Mutating a nanobody against an archaeal AsnC/Lrp ligand-binding domain

The target is an AsnC/Lrp transcription regulator ligand-binding domain-containing protein from Candidatus Bathyarchaeota. The site in question combines strands and loops with a few helical residues, and mixes charged and hydrophobic side chains.

Target sequence: MVENSIFSEKRQQLIQKVKFCHGNHDGLEKLALLAYVLITVQSGSEREFLKQISKFDEVVEANLVIGENDIVIKIDVKDIAQMDQFLTDKLRVLPDVFLTTTMIITEQIKPKKA

Starting binder, a 125-residue nanobody: DVQLVESGGGLVQPGGSLRLSCAASGRTSNIRLTGWFRQAPGKAREFVVAISRSGSTYDAVSLEGRFTISRDNAKNTVYLQINSLRPEDTAVYYCASALMYYPYTEPEEDDFDYWGQGTLVTVSS

Folding the sequences together gives this model.
């Protein structure tokens, strides 16, 4: 696994945006954060990777997709620290991960019930 | 196909503490949020506290942090610790769980798919 210094810079910018969106309040350490993570894996390892990533409690959805990325997951974490720990200690340590892109969700609309 | 059973209710003195339990059974692997509501006599049921699968917690602001939720995954059980009990905390407490959750808003009754039968907490002088 190769880390990129550009990747670290973008993560710090993302952390600052989350702080602005949720404010700086004592309760913010406990606010839930949702994110999509777009994942590119080594060709041929997509289904095994999907099986591995689905085991984590942070992963709400995991889907194989067709496009520039191979897998999209939706994650639920309680704060920025947990997001960072998941990305670095759980996701990027998995074999065959080539690229990940994190998109933090800042607003969510409940669908109407049928 | 989820069943929730609350326990731990009873009569307590003002200023005391109580721990409620909610044991879940059935197809619990798809549950994303578990929480507690309460209904005082003659009042609408109101949100108390909830915990997500990843450990995020949500407290009703009006309850001033006196209610703490925790989870034991090995037992499929969620706990509600109620501290500094007041007479206005007297209510039937309901455990509820949701298959979908919307963490950017306070949980509402309609968000929850499964409900327990409730456990009574009475706070008396």
């Amino acid at each position: 696994m190769v880390e990129n210094s550009i990747f670290s810079e973008k993560r710090q910018q993302l952390i600052q945006k989350v702080k602005f969106c949720h404010g700086n309040h004592d309760g913010l350490e406990k606010l839930a954060l949702l994110a999509y993570v777009l994942i590119t894996v080594q060709s041929g390892s997509e289904r095994e990777f999907l099986k591995q990533i689905s085991k984590f409690d942070e992963v709400v959805e995991a889907n194989l997709v067709i496009g520039e990325n191979d897998i999209v997951i939706k994650i639920d974490v309680k704060d920025i620290a947990q997001m960072d720990q998941f990305l670095t200690d759980k996701l990027r340590v998995l074999p065959d991960v080539f690229l990940t892109t994190t998109m933090i969700i800042t607003e969510q609309i409940k669908p109407k019930k049928a | 196909d989820v069943q929730l059973v609350e326990s731990g209710g009873g009569l307590v003195q003002p200023g005391g503490s109580l721990r409620l339990s909610c044991a879940a059974s059935g197809r619990t692997s798809n549950i994303r949020l578990t929480g507690w509501f309460r209904q005082a006599p003659g009042k609408a049921r109101e949100f108390v506290v909830a915990i997500s699968r990843s450990g995020s917690t949500y407290d009703a602001v009006s309850l001033e942090g006196r209610f703490t939720i925790s989870r034991d995954n090995a037992k499929n059980t969620v706990y509600l610790q109620i501290n500094s009990l007041r007479p206005e905390d007297t209510a039937v407490y309901y455990c509820a769980s949701a298959l979908m959750y919307y963490p950017y808003t306070e949980p509402e009754e309609d968000d929850f798919d499964y409900w327990g039968q409730g456990t009574l907490v009475t706070v008396s002088s």

Every structure and binding effect here is predicted by computation, not measured. Numbering is sequential along each chain, with no antibody scheme. Mutations are always in the binder, and each design is built on and compared with the incumbent, the best so far.

1. R32->Y in CDR1 with D111->E in CDR3 is disfavored by the calculation. One trades a positive charge for a ring and the other lengthens an acid, but neither this design nor the start docks convincingly, so contacts cannot explain the difference.

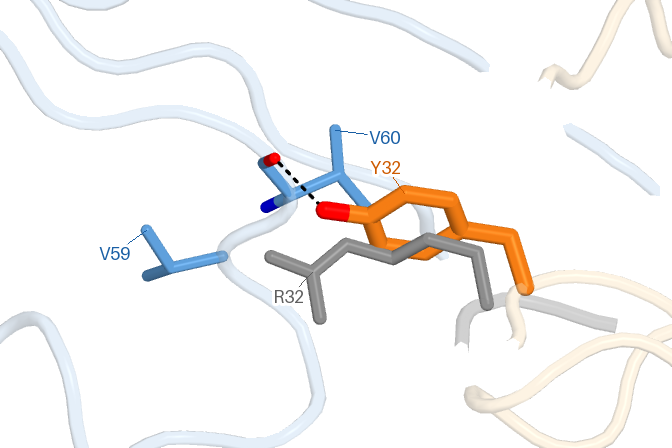
R32->Y near target V59 and V60, with the old side chain gray, the new one orange and target residues blue. Only one of the repeated predictions is pictured each time, with dashes for its possible hydrogen bonds; the text counts only contacts that most of the models share.

2. D59->S in CDR2 with E106->P in CDR3 is predicted to boost binding and becomes the incumbent. A credible pose appears: binder S59 pairs backbone to backbone with target E29, and binder P106 rests against target D26. Removing acids near these acidic residues plausibly eases repulsion.

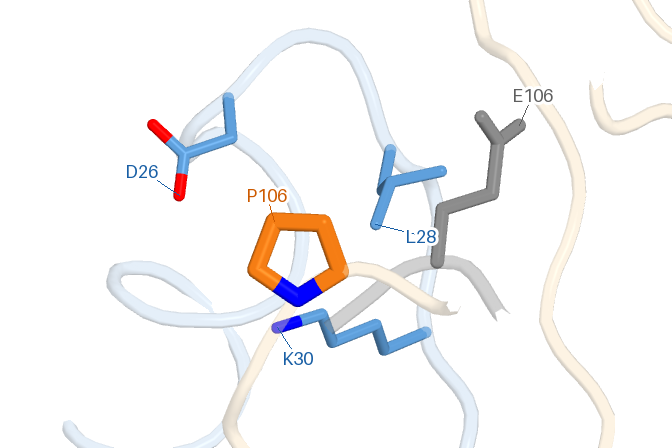
E106->P with target D26, L28 and K30.

3. T105->Y with D110->E, both in CDR3, is a predicted gain and is kept. Where threonine only grazed the target, tyrosine lies along target Q108, I109 and K110, hydrogen bonding to the backbone of Q108 and K110. The larger side chain seems to supply the needed reach. Binder position 110 exchanges packing on target K113 for a hydrogen bond from its own backbone.

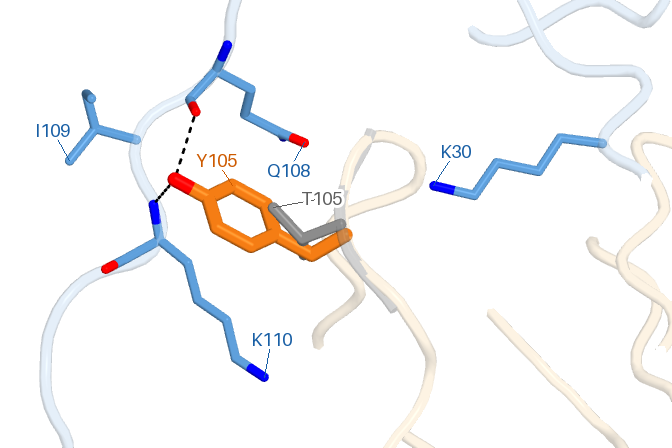
T105->Y with target K30, Q108, I109 and K110.

4. Y58->E in CDR2 with Y105->G is predicted to diminish binding. The glutamate forms a salt bridge with target K30 but gives up tyrosine's contact with target A32. Glycine forfeits the packing and hydrogen bonds along target Q108 to K110, which probably outweighs the new charge pair.

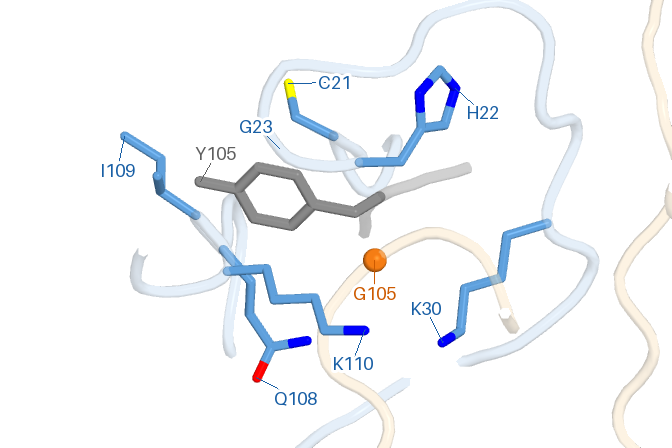
Y105->G with target K30, Q108, I109 and K110.

5. R32->I with D111->T is a large predicted loss. In the incumbent, the arginine leans on target V60 and the aspartate forms a salt bridge with target K110. With both charges removed there is no reliable pose, and either change could be responsible.

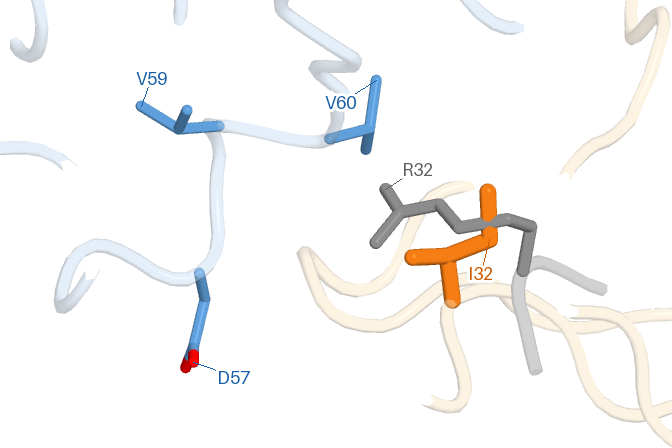
R32->I with target D57, V59 and V60.

6. Y101->V with P103->R, both in CDR3, is strongly disfavored by the calculation. The tyrosine touched and hydrogen bonded to target D76, and the proline sat on target L34. The model no longer settles on a pose, perhaps because valine is too short or a flexible, charged arginine suits the leucine poorly.

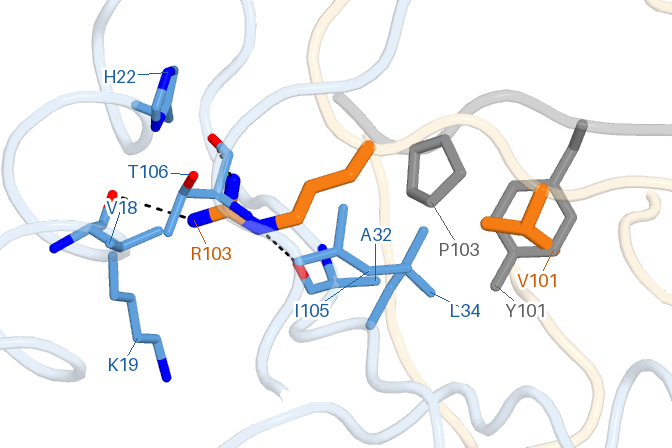
P103->R and Y101->V with target H22, A32, L34 and I105.

7. S56->R in CDR2 with P106->R is predicted to be very harmful, and docking becomes uncertain. The serine nestled against target A32, hydrogen bonding to target D76 and the backbone of L31 and V77, a niche probably too tight for arginine. The proline that met target D26 is also gone.

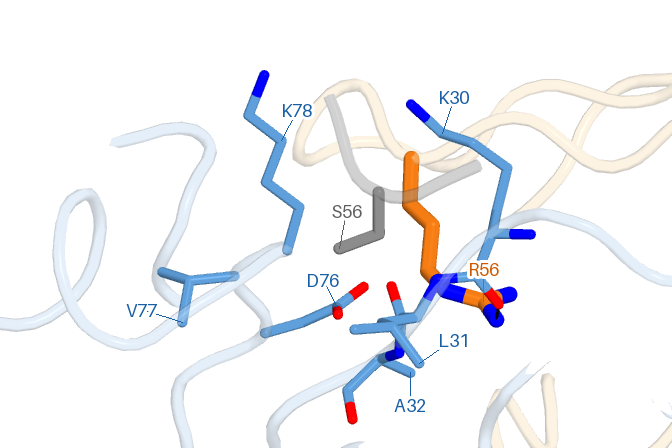
S56->R with target L31, A32, D76 and V77.

8. S56->M with Y105->T is a predicted loss. Methionine touches target A32, V77 and K78 but cannot reproduce serine's hydrogen bonds, and binder T57 loses its backbone pairing with target L31. Threonine at 105 again barely reaches the target. Greasy bulk appears a poor substitute for these polar contacts.

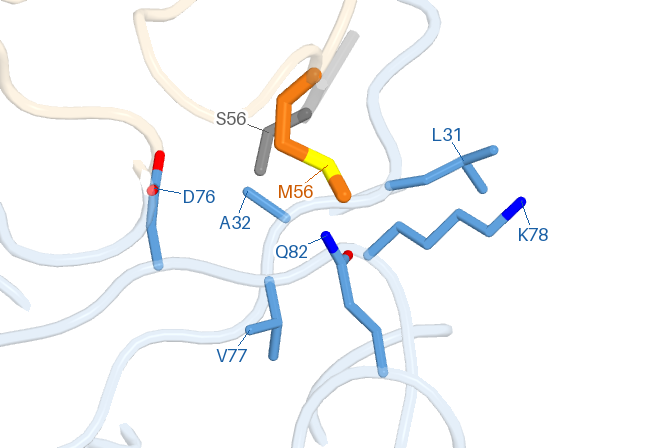
S56->M with target A32, D76, V77 and K78.

9. Y102->T with Y104->F, both in CDR3, is predicted to be harmful. Binder Y102 covered target Q108, K110 and P111, whereas threonine merely brushes target K74. Binder Y104 lay among target H22, L34 and I105 to Q108, hydrogen bonding to the backbone of L34 and I105. Phenylalanine touches only target K74 and Q108, suggesting that the hydroxyl helps seat the loop.

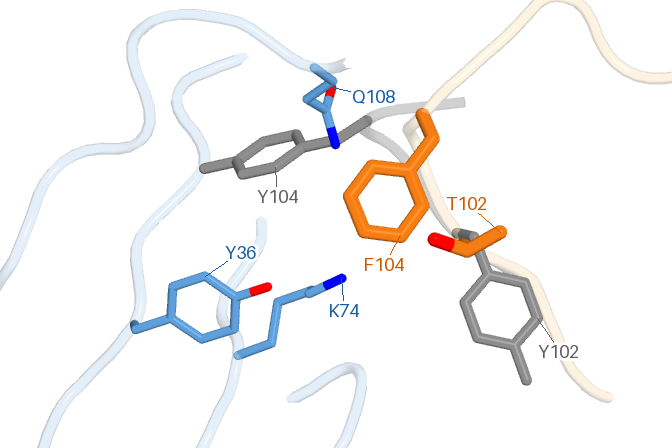
Y104->F and Y102->T with target Y36, K74 and Q108, the old binder laid onto the new pose.

10. Y58->Q with Y101->F is favored by the calculation and becomes the incumbent. Glutamine only skims the target, where tyrosine lay on K30 and A32. Phenylalanine stays against target D76 without the hydrogen bond, and binder R32 gains a salt bridge to that aspartate. Dropping the hydroxyl may free D76 for the arginine, though neither mutation is tested alone.

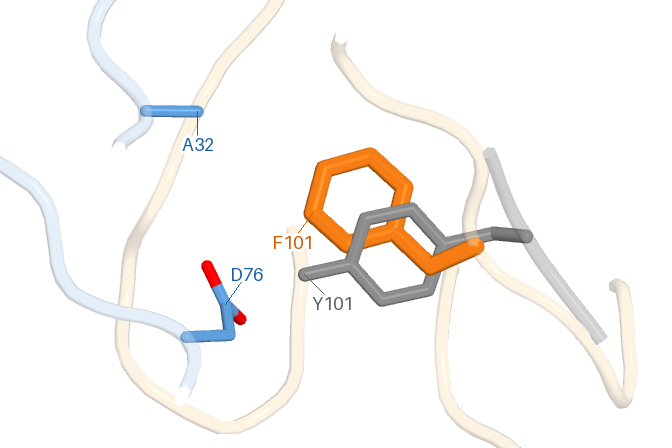
Y101->F with target A32 and D76.

11. S56->D with Y102->D is predicted to diminish binding sharply, leaving no trustworthy pose. One new acid replaces a hydrogen-bond partner of target D76 and would likely repel it. The other removes the ring covering target Q108, K110 and P111.

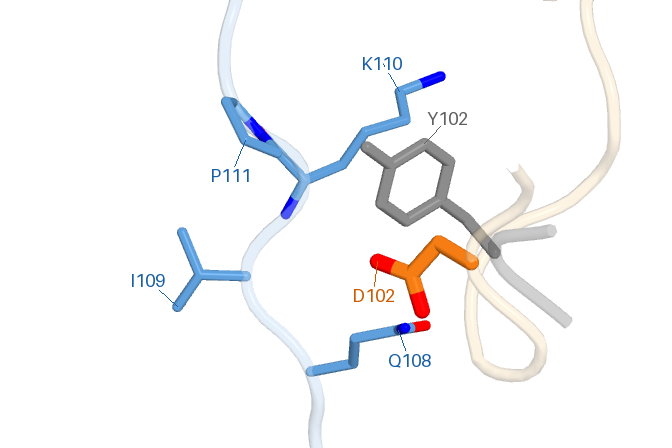
Y102->D with target Q108, K110 and P111, the variant laid onto the earlier design's pose.

12. S54->W in CDR2 with D111->F is predicted to be harmless but no improvement, so the incumbent stays. Like serine, tryptophan hydrogen bonds to target D76, and it spreads further, onto target D57, V77 and K78. Phenylalanine trades the salt bridge with target K110 for contact with target P111. Gains and losses may cancel, and that bridge looks dispensable here.

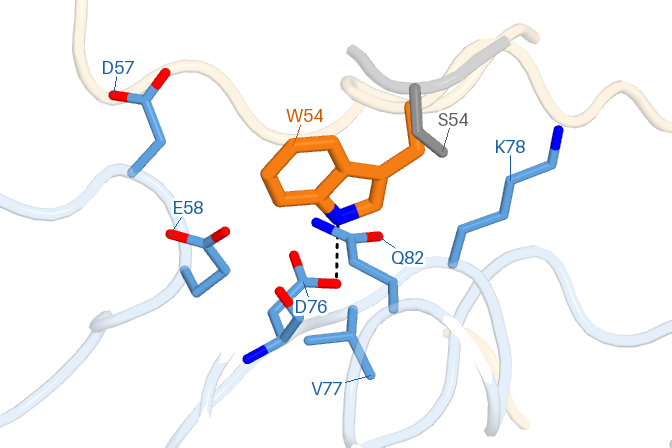
S54->W with target D57, E58, D76 and K78, the old binder laid onto the new pose.

13. S54->N with Y104->F is a large predicted loss, with no dependable pose. The serine hydrogen bonded to target D76 and Q82, and the tyrosine to the backbone of target L34 and I105. As in design 9, the missing tyrosine hydroxyl is a suspect, but asparagine may contribute.

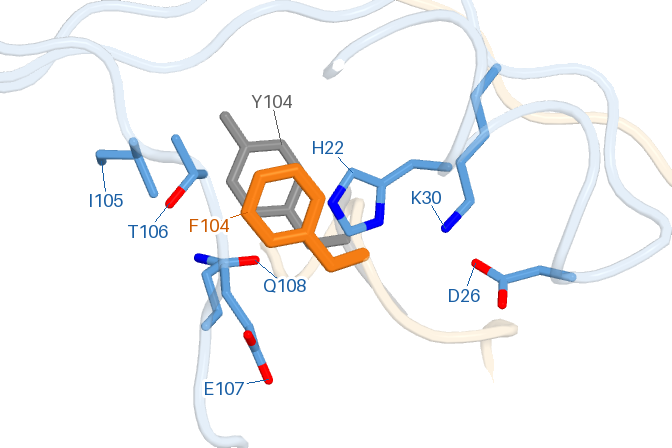
Y104->F with target H22, I105, T106, E107 and Q108.

14. Q58->K with Y105->F is heavily disfavored by the calculation. Phenylalanine keeps the packing along target Q108 to K110 but loses the hydrogen bonds to that backbone, so the ring alone may not suffice. Lysine, touching target E29 and L31, also brings positive charge near target K30. Binder R32 loses its salt bridge with target D76.

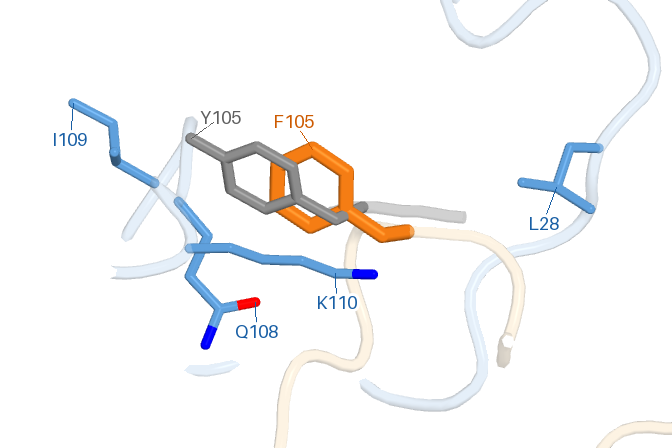
Y105->F with target L28, Q108, I109 and K110.

15. S54->A with D111->Q is predicted to diminish binding. Alanine keeps its backbone hydrogen bond to target Q82 but loses serine's bonds to target D76, while glutamine lets go of target K110. Binder R32 also loses its hold on target D57, V60 and D76, so the cost may be spread around.

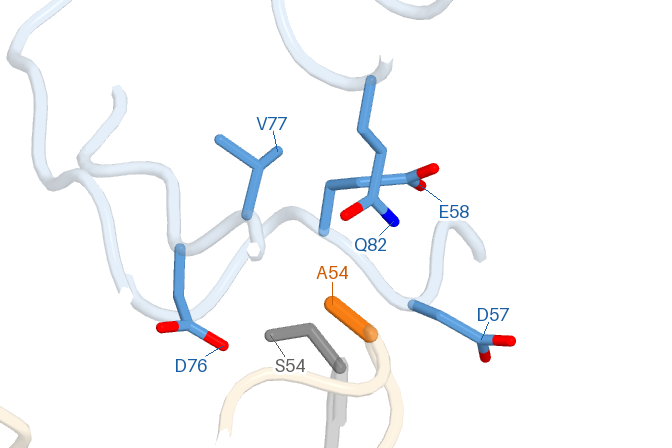
S54->A with target E58, D76 and Q82.

16. G55->A in CDR2 with D111->N is predicted to be very harmful. Alanine, like glycine, hardly touches target K78. Asparagine reduces the salt bridge with target K110 to a hydrogen bond, and binder R32 loses its bridge to target D76. These changes seem too modest for the drop; the loop may need a backbone shape that glycine permits.

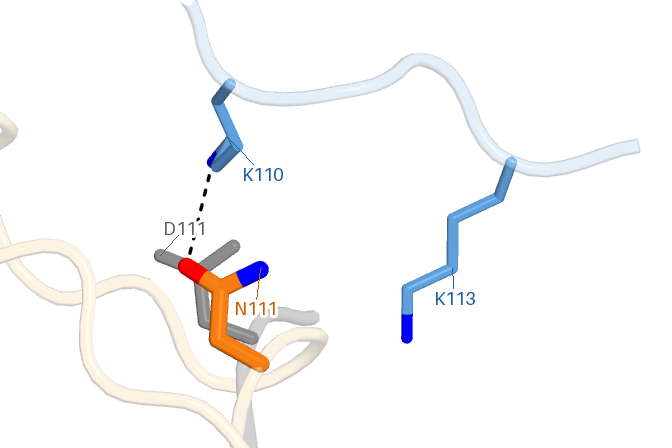
D111->N with target K110 and K113.

17. S54->G with P107->Y in CDR3 is a large predicted gain and is carried forward. Glycine keeps only the backbone hydrogen bond to target Q82, and tyrosine has less contact with target L28 than proline had. Elsewhere, binder Q58, F101 and Y104 settle onto target K30, V60 and H22 respectively, although the salt bridge from binder R32 to target D76 goes. The mutated residues' contacts do not explain the gain, but more flexible loops may seat their neighbors better.

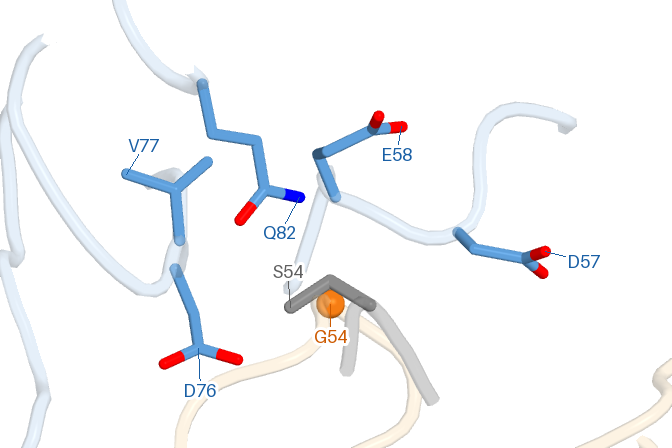
S54->G with target E58, D76 and Q82.

18. R53->K in CDR2 with Y102->L is a predicted loss. Lysine still touches target D57 but without arginine's salt bridge, perhaps because it is shorter and lacks the broad guanidinium group. Leucine meets the same target residues as tyrosine, Q108, K110 and P111, though possibly less snugly.

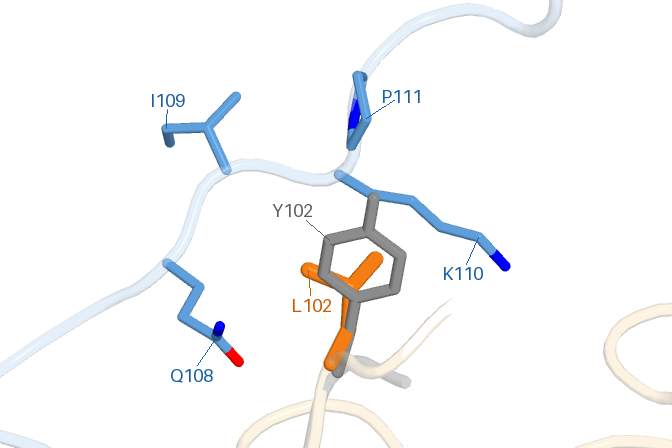
Y102->L with target Q108, K110 and P111.

19. G55->P with S59->N is strongly disfavored by the calculation. Asparagine preserves the backbone pairing with target E29. Proline presses on target D76, V77, K78 and Q82, which glycine scarcely touched, but binder G54 loses its hydrogen bond to Q82. As in design 16, restricting the backbone at 55 may distort the loop.

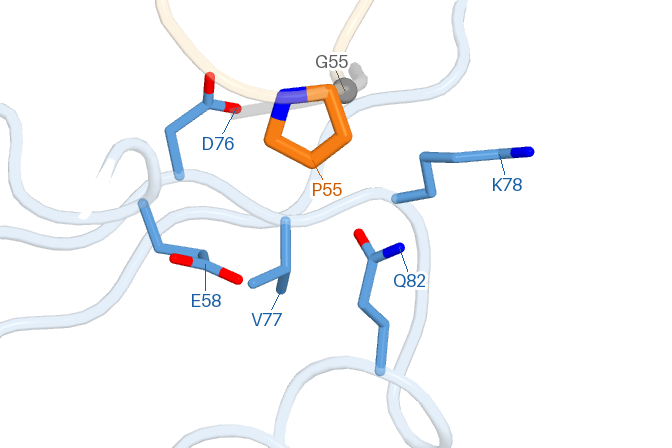
G55->P with target D76, V77, K78 and Q82.

The best overall is design 17, with a confidently modelled interface and a large predicted gain over the start. It carries S54->G, Y58->Q, D59->S, Y101->F, T105->Y, E106->P, P107->Y and D110->E.

Final sequence: DVQLVESGGGLVQPGGSLRLSCAASGRTSNIRLTGWFRQAPGKAREFVVAISRGGSTQSAVSLEGRFTISRDNAKNTVYLQINSLRPEDTAVYYCASALMFYPYYPYEEEDFDYWGQGTLVTVSS

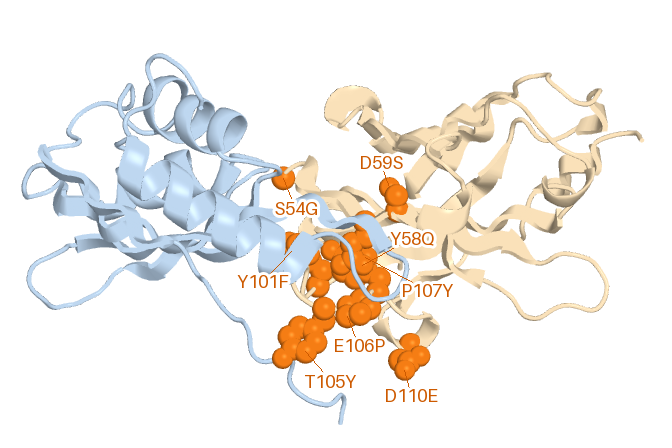
The final complex, target pale blue and binder pale orange, with side chains that differ from the start as orange spheres.

So what does this target want? Mutations came in pairs, so individual preferences are inferences. The predictions favor backbone pairing of binder T57, S59 and V61 with target L31, E29 and G27. Next to that, they favor a compact CDR2, with glycines at 54 and 55 and small hydroxyls at 52 and 56 for target D76, while binder R53 and R32 engage target D57.

In CDR3, they favor phenylalanine at 101 against target V60 and D76, prolines at 103 and 106 against target L34 and D26, and tyrosines at 102, 104 and 105 along target I105 to P111. The last two tyrosines combine ring packing with hydrogen bonds to the target's backbone. Binder D111 and D113 pair with target K110 and K113, although D111 can be replaced without predicted loss in one combination.

The calculations argue against removing the hydroxyl at binder 104 or 105, shrinking 102, putting bulk or charge at 56, and replacing G55. Extra contact at a mutated residue does not by itself bring a predicted gain, so check what happens to its neighbors too.